# Nanobody substitutions at a helical face of sirohydrochlorin cobaltochelatase

A helical surface that mixes acidic, basic and nonpolar side chains poses an awkward chemical problem: a binder must cover the greasy parts without stranding polar groups that were well served by water. The target here was sirohydrochlorin cobaltochelatase from Gammaproteobacteria, possibly a single domain of it, and the binder was a 119-residue nanobody. All structures and binding effects described here were computed, not measured.

Target sequence: MSNSLLLVAHGSRRESSNDEVRHVAMQLQQQLNKPDIEVYCAFLELASPSIAEGLKHCIETGTQQVTVLPYFLSAGRHVSTDIPAIIKEVQALYPDVDIQIIPHLGAATAIPEVLAQLTIKRINASLSSTQKPENIC

Starting nanobody: QVQLQESGGGLVQAGGSLRLSCAASGTLTKYDQIGWYRQAPGKQREWVAGIFRSGSTYYADFVKGRFTISRDNAKNTVFLQMNSLKPEDTAVYYCNRGLLPWGVRRDPWGKGTQVTVSS

The two are predicted to dock like this:
Amino acid sequence: MSNSLLLVAHGSRRESSNDEVRHVAMQLQQQLNKPDIEVYCAFLELASPSIAEGLKHCIETGTQQVTVLPYFLSAGRHVSTDIPAIIKEVQALYPDVDIQIIPHLGAATAIPEVLAQLTIKRINASLSSTQKPENIC
Amino acid sequence: QVQLQESGGGLVQAGGSLRLSCAASGTLTKYDQIGWYRQAPGKQREWVAGIFRSGSTYYADFVKGRFTISRDNAKNTVFLQMNSLKPEDTAVYYCNRGLLPWGVRRDPWGKGTQVTVSS
């Protein structure tokens, strides 16, 4: 009864950017706090593992279900076409494993709230700085 | 195969400093994150800090500004410099690999290194 979550990102020649995604995957594993869910990451381009390799690895661990989470802010060609096509190809090779894709990060209803909070935090920091008087004894 | 060994713990007064070492044998991939974790008696093990081979570093919120993780690639060793230590930092500290590109390989936890911070 194991389940795999595959966090997928675009990939970058800049390895520090790929490391950022790998760290997010580790934090997601901790946040889920579910022993039956193993979190992996993979990349569409420019970094290893590829999405197909990541999917096959999840399946080879004996998982019954793989959930693909696109770490993308918008539903461009990659989210709408490229990732689903890769999933379809791997699904055909492993018809007994359930591979599903869920909405990409940018589709989450919480994203506008996160953006607003980031903006308000900056504005509040700026106001606090301009209203703070010089040290007075 | 990669083996990790912790060292550098000890007894220190509050406000003091310690430097932990995590010596790795074998080959680390460019995707491996080496992390420090800690476990206080009766509590769950918690992540403290991590570093990738690229030099990218990440920290848990509770240690921000007090601890620094670093890596000596020539010696294949990861360090945790712990400054401004508090009694709440008392725990056994472990190093281990983080997320692997080919799935979670559960490396055995080592014996760890005891850090004790007295008031």

Residues are numbered sequentially along each chain, without an antibody numbering scheme. In the starting model, binder Y31, W47, F52, S54, Y58 and L99 lay along the target helix that includes D19, R22, H23 and M26. Binder W102 reached target P49, E53 and H57. The starting design served as the initial lead.

## L99H + P101G

In CDR3, L99 packed against target A25, while P101 only grazed target C41 and P49. L99H + P101G was predicted to strengthen binding, and the variant became the current lead.

H99 now lay against target R22 and C41, G101 made no steady contact, and binder Y31 lost its hydrogen bond to target S48. Removing proline may have let the loop settle differently, or histidine may have suited the partly polar surroundings. Neither substitution was tested alone.

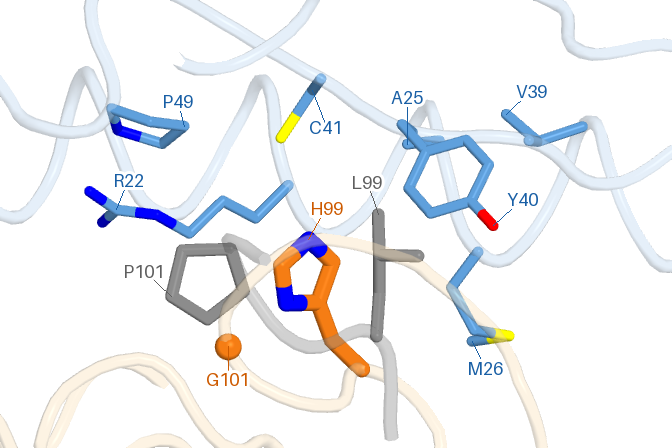
L99H + P101G near target R22, A25, C41 and P49, with old side chains in gray, new ones in orange and target residues in blue. Only one of the repeated predictions is pictured each time, with dashes for its possible hydrogen bonds; the text goes by what most predictions agree on, which may be fewer bonds.

## G98V

G98, also in CDR3, made only glancing contact with target M26. Under G98V, predicted binding was far better, and this substitution joined L99H + P101G in the current lead.

V98 packed against M26. Its small, branched hydrocarbon side chain probably filled space that glycine had left open beside the methionine. Valine also restricts the backbone, which may have steadied the loop.

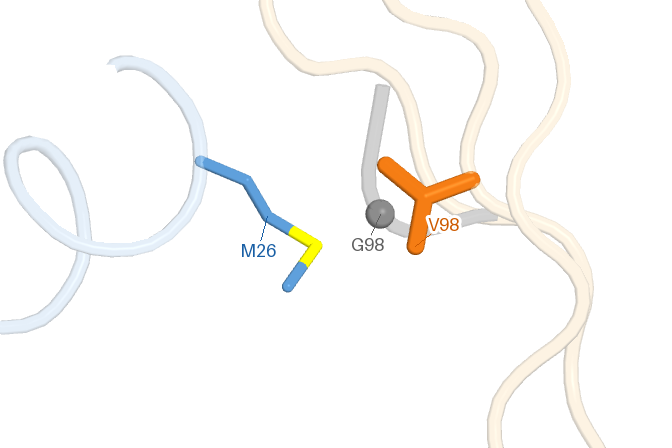
G98V beside target M26.

## Y58L + V98T

Y58 in CDR2 packed on target H23 and hydrogen-bonded to the backbone of target E20, while V98 rested on target M26. The Y58L + V98T variant was predicted to bind far less tightly than the current lead and was set aside.

L58 kept H23 but lost the hydrogen bond, and T98 still touched M26. Binder S56 gained contacts with target S16 and D19. Losing the aromatic ring could have been costly, as could placing a hydroxyl beside methionine, but the pair did not separate these effects.

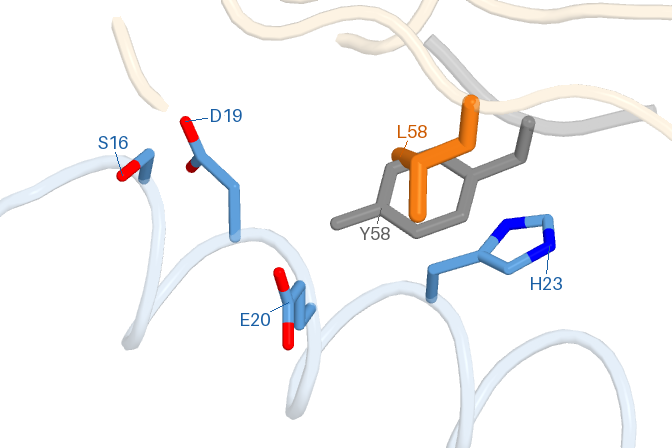
Y58L with target S16, D19, E20 and H23.

## Y58F

This substitution removed just the hydroxyl from Y58, the residue bridging target H23 and the E20 backbone. For the Y58F variant, computed affinity held about steady, and the lead kept its tyrosine.

F58 packed on both E20 and H23, and binder S56 picked up packing and a hydrogen bond with target D19. The tyrosine hydrogen bond therefore seemed dispensable when the ring remained, although the new contacts may have compensated for it.

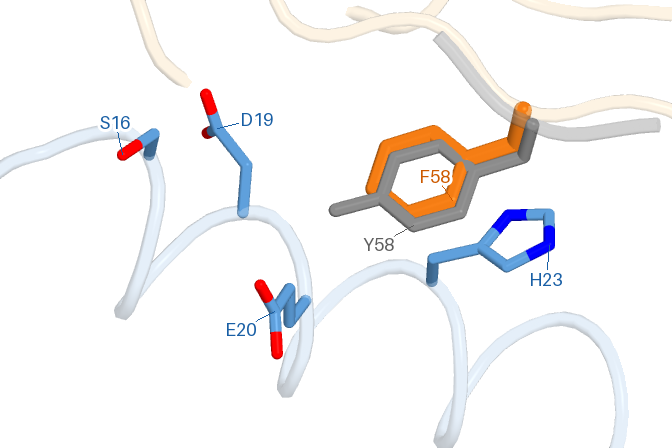
Y58F with target S16, D19, E20 and H23.

## Y31D + L100F

Y31 in CDR1 lay against target R22, and L100 in CDR3 against R22 and M26. The modelled interaction of Y31D + L100F lost a great deal of strength against the current lead, so neither substitution was kept.

D31 formed a salt bridge with R22 but sat near the like charge of target E15. F100 added target C41 to the leucine's contacts. Elsewhere, binder Q33 came off M26, and binder W102 came off target P49 and E53. Charge repulsion, loss of the tyrosine ring or displacement of CDR3 by the larger residue could each have outweighed the salt bridge.

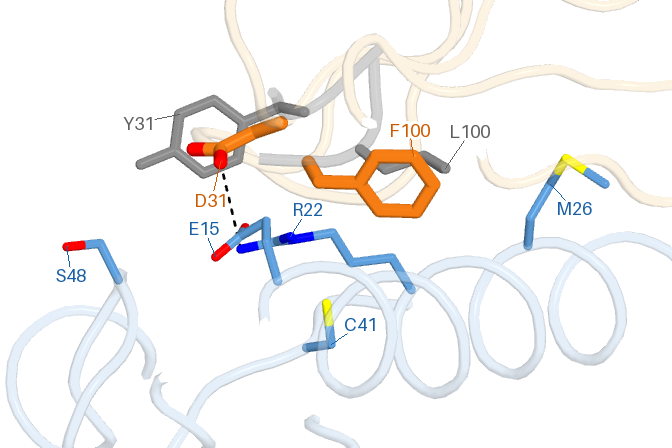
Y31D + L100F among target E15, R22, M26, C41 and S48.

## K30H

K30 in CDR1 only brushed target E15, D19 and R22. K30H was predicted to weaken binding greatly, and the lead was unchanged.

H30 brushed the same residues, and binder S56 gained a hydrogen bond to D19, so the contacts did not explain the loss. Possibly lysine's positive charge had helped at a distance from the acidic side chains.

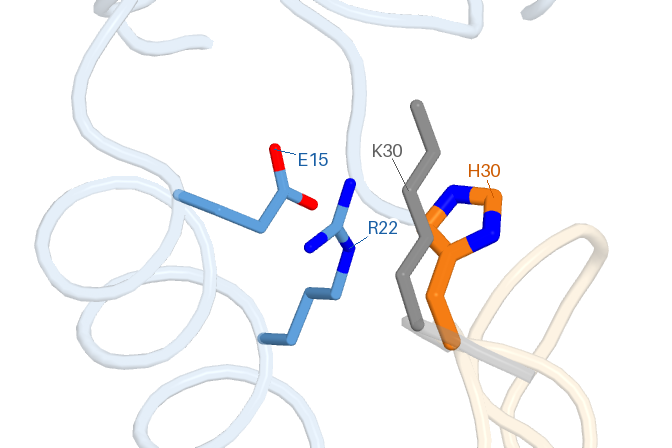
K30H near target E15 and R22.

## F52R + Y58W

In CDR2, F52 covered target D19, R22 and H23, while Y58 met H23 and the backbone of target E20. Under F52R + Y58W, modelled binding was much worse, and the pair was dropped.

R52 made a salt bridge with D19, but it left H23 and brought positive charge close to R22. W58 packed on D19, E20 and H23 without the backbone hydrogen bond. With opposite charges so close together on the helix, arginine plausibly met repulsion along with attraction. The bulkier tryptophan may also have contributed.

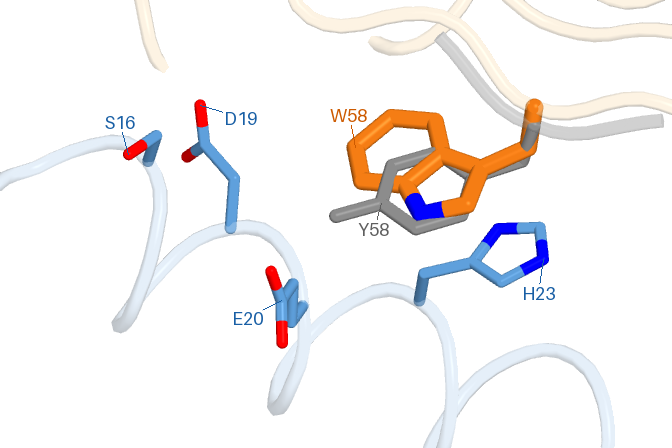
Y58W with target S16, D19, E20 and H23.

## S54T + Y58L

S54 in CDR2 hydrogen-bonded to target D19, and Y58 engaged target E20 and H23. The S54T + Y58L variant was expected to bind much less tightly than the current lead, which stayed in place.

T54 kept the D19 bond and touched target E15, while L58 held only H23. Binder S56 gained contacts with target S16 and D19, and binder R105 formed a salt bridge with target E38. However, binder Q33 and W47 lost their packing on target M26, and binder F52 lost H23. This suggested a shift that traded central packing for peripheral contacts, though neither substitution could be singled out.

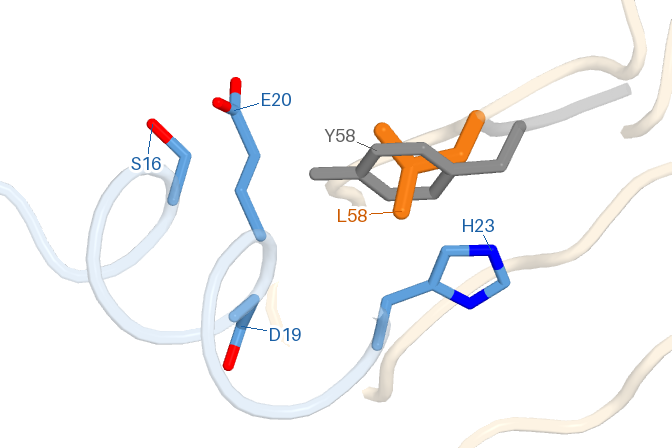
Y58L beside target S16, D19, E20 and H23.

## Y31N

The ring of binder Y31 rested on target R22. For the Y31N variant, predicted affinity declined sharply, and tyrosine was retained.

N31 hydrogen-bonded to R22 instead of packing on it. Binder S56 gained contacts with target D19, and binder V104 made a backbone hydrogen bond with target V39. Arginine can lie favorably against an aromatic face, and an exposed hydrogen bond, competing with water, was probably a poor replacement. The same reading fitted the earlier variant containing Y31D.

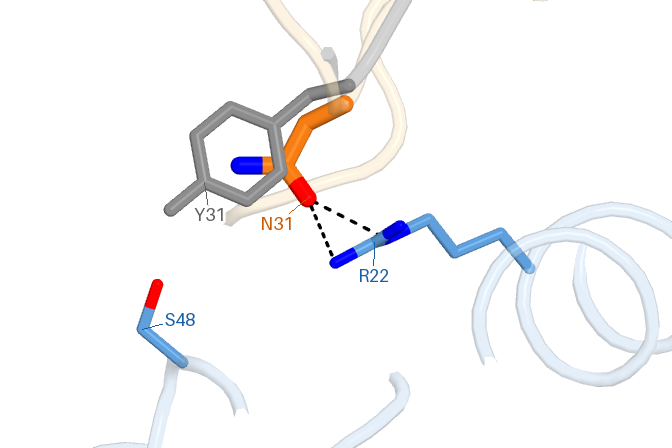
Y31N near target R22 and S48.

## F52L

Binder F52 spanned target D19, R22 and H23. The interaction made by the F52L variant was computed to be far weaker than that of the current lead, and it was not carried forward.

The model could not place this variant reliably, so its contacts were unknown. Leucine preserved nonpolar character, which suggested that the position also needed the breadth or flatness of a ring.

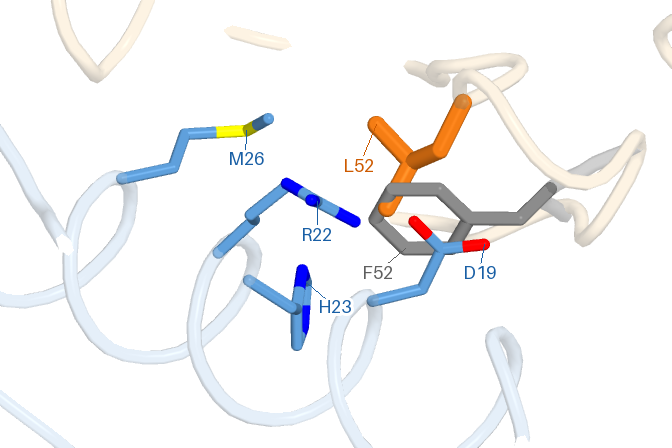
F52L with target D19, R22, H23 and M26.

## Y58I

This variant put a branched aliphatic side chain in place of Y58, which contacted target H23 and the E20 backbone. Y58I was predicted to weaken binding and was not adopted.

I58 retained only H23. New contacts from binder S54 to target E15, and from binder S56 to target S16 and D19, evidently did not compensate. Both isoleucine and phenylalanine lacked the hydroxyl, yet only phenylalanine had matched the lead, pointing to the ring and its reach toward E20 as the useful feature.

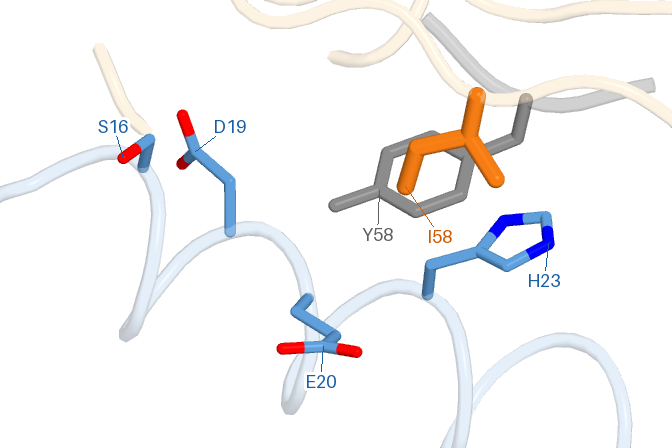
Y58I with target S16, D19, E20 and H23.

## Y58F + L100M

In the lead, Y58 met target E20 and H23, and L100 packed on target R22 and M26. Under Y58F + L100M, computed binding was worse, so the lead stood.

F58 packed on target D19, E20 and H23, and M100 kept the leucine's partners. Binder S56 gained D19 contacts, while binder K30 came near the like charge of R22. Because Y58F alone had been roughly neutral, L100M was the likelier cause. Flexible methionine may have fitted less snugly than branched leucine.

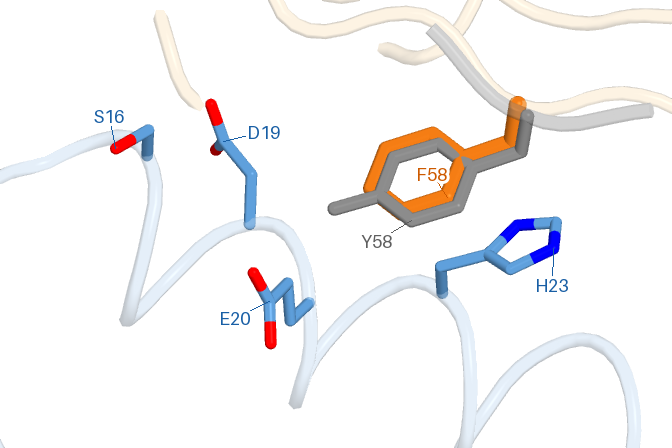
Y58F alongside target S16, D19, E20 and H23.

## F52I + G103I

F52 lay across target D19, R22 and H23, whereas G103 in CDR3 scarcely reached target V39 and Y40. The F52I + G103I variant was predicted to bind far less tightly than the current lead and was discarded.

No dependable binding arrangement emerged. Losing the ring at position 52 could have been enough, as with F52L, but isoleucine might also have strained the loop at position 103.

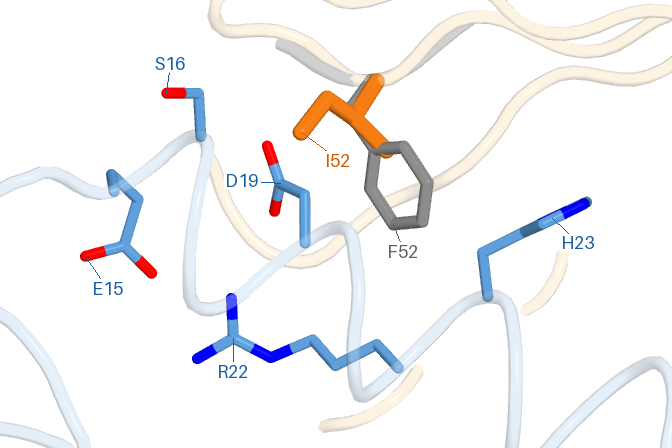
F52I near target D19, R22 and H23, with the variant laid onto the earlier design's pose.

## Q33L + L100W

Q33 in CDR1 hydrogen-bonded to target H23 and packed on target M26, while L100 touched R22 and M26. For the Q33L + L100W variant, modelled affinity fell steeply, and both original residues were kept.

The placement was too uncertain to assign contacts. Leucine could not supply glutamine's side-chain hydrogen bond, and tryptophan may have crowded the space around M26. Their separate contributions remained unresolved.

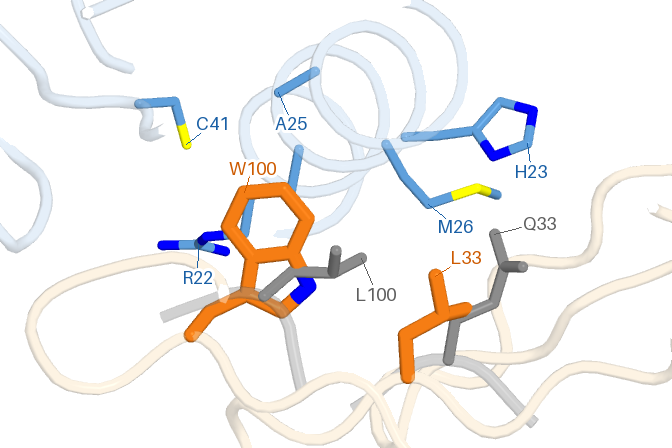
Q33L + L100W around target R22, H23, A25, M26 and C41.

## G103F

Binder G103 sat at the edge of the interface, lightly touching target V39 and Y40. The predicted interaction of the G103F variant lost much of the current lead's strength, and glycine stayed.

F103 only skimmed target Y40 and H57, while neighboring binder V104 lost its packing on target M26 and Q29. Glycine probably allowed a loop shape that seated V104, and the large ring offered little in exchange.

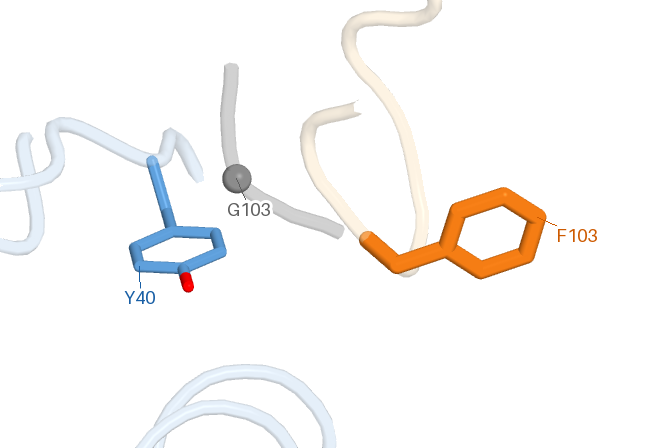
G103F near target Y40, with the old binder laid onto the new pose.

## What the target wants from a binder

The best design overall carried G98V + L99H + P101G. It was predicted to bind far better than the start, with a confidently modelled interface.

Final nanobody: QVQLQESGGGLVQAGGSLRLSCAASGTLTKYDQIGWYRQAPGKQREWVAGIFRSGSTYYADFVKGRFTISRDNAKNTVFLQMNSLKPEDTAVYYCNRVHLGWGVRRDPWGKGTQVTVSS

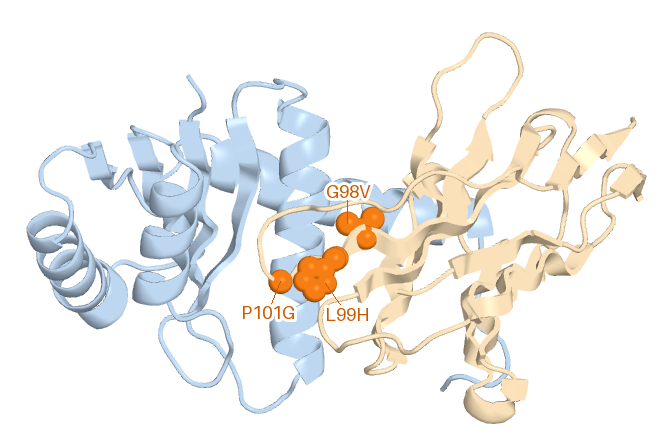
The whole final complex, with the target in pale blue, the binder in pale orange and side chains that differ from the start as orange spheres.

The predictions favored close packing around target M26, supplied by binder Q33, W47, V98, L100 and V104. A compact nonpolar side chain at binder position 98 gave the clearest gain, and leucine remained the preferred choice at 100.

Along the polar stretch of the helix, they favored aromatic binder residues: Y31 on target R22, F52 across D19, R22 and H23, and tyrosine or phenylalanine at 58 beside E20 and H23. Binder Q33 and S54 provided hydrogen bonds to target H23 and D19, and W102 covered target P49, E53 and H57, although the value of these contacts was not tested in isolation.

The predictions also favored keeping binder K30 and G103 despite their sparse contacts, and supported H99 and G101 only as a pair. They argued against exchanging the rings at 31, 52 and 58 for small polar or aliphatic side chains, and against adding bulk at 103. Variants that enlarged position 100 or placed new charges beside target R22 also fared poorly, though always with a second substitution present.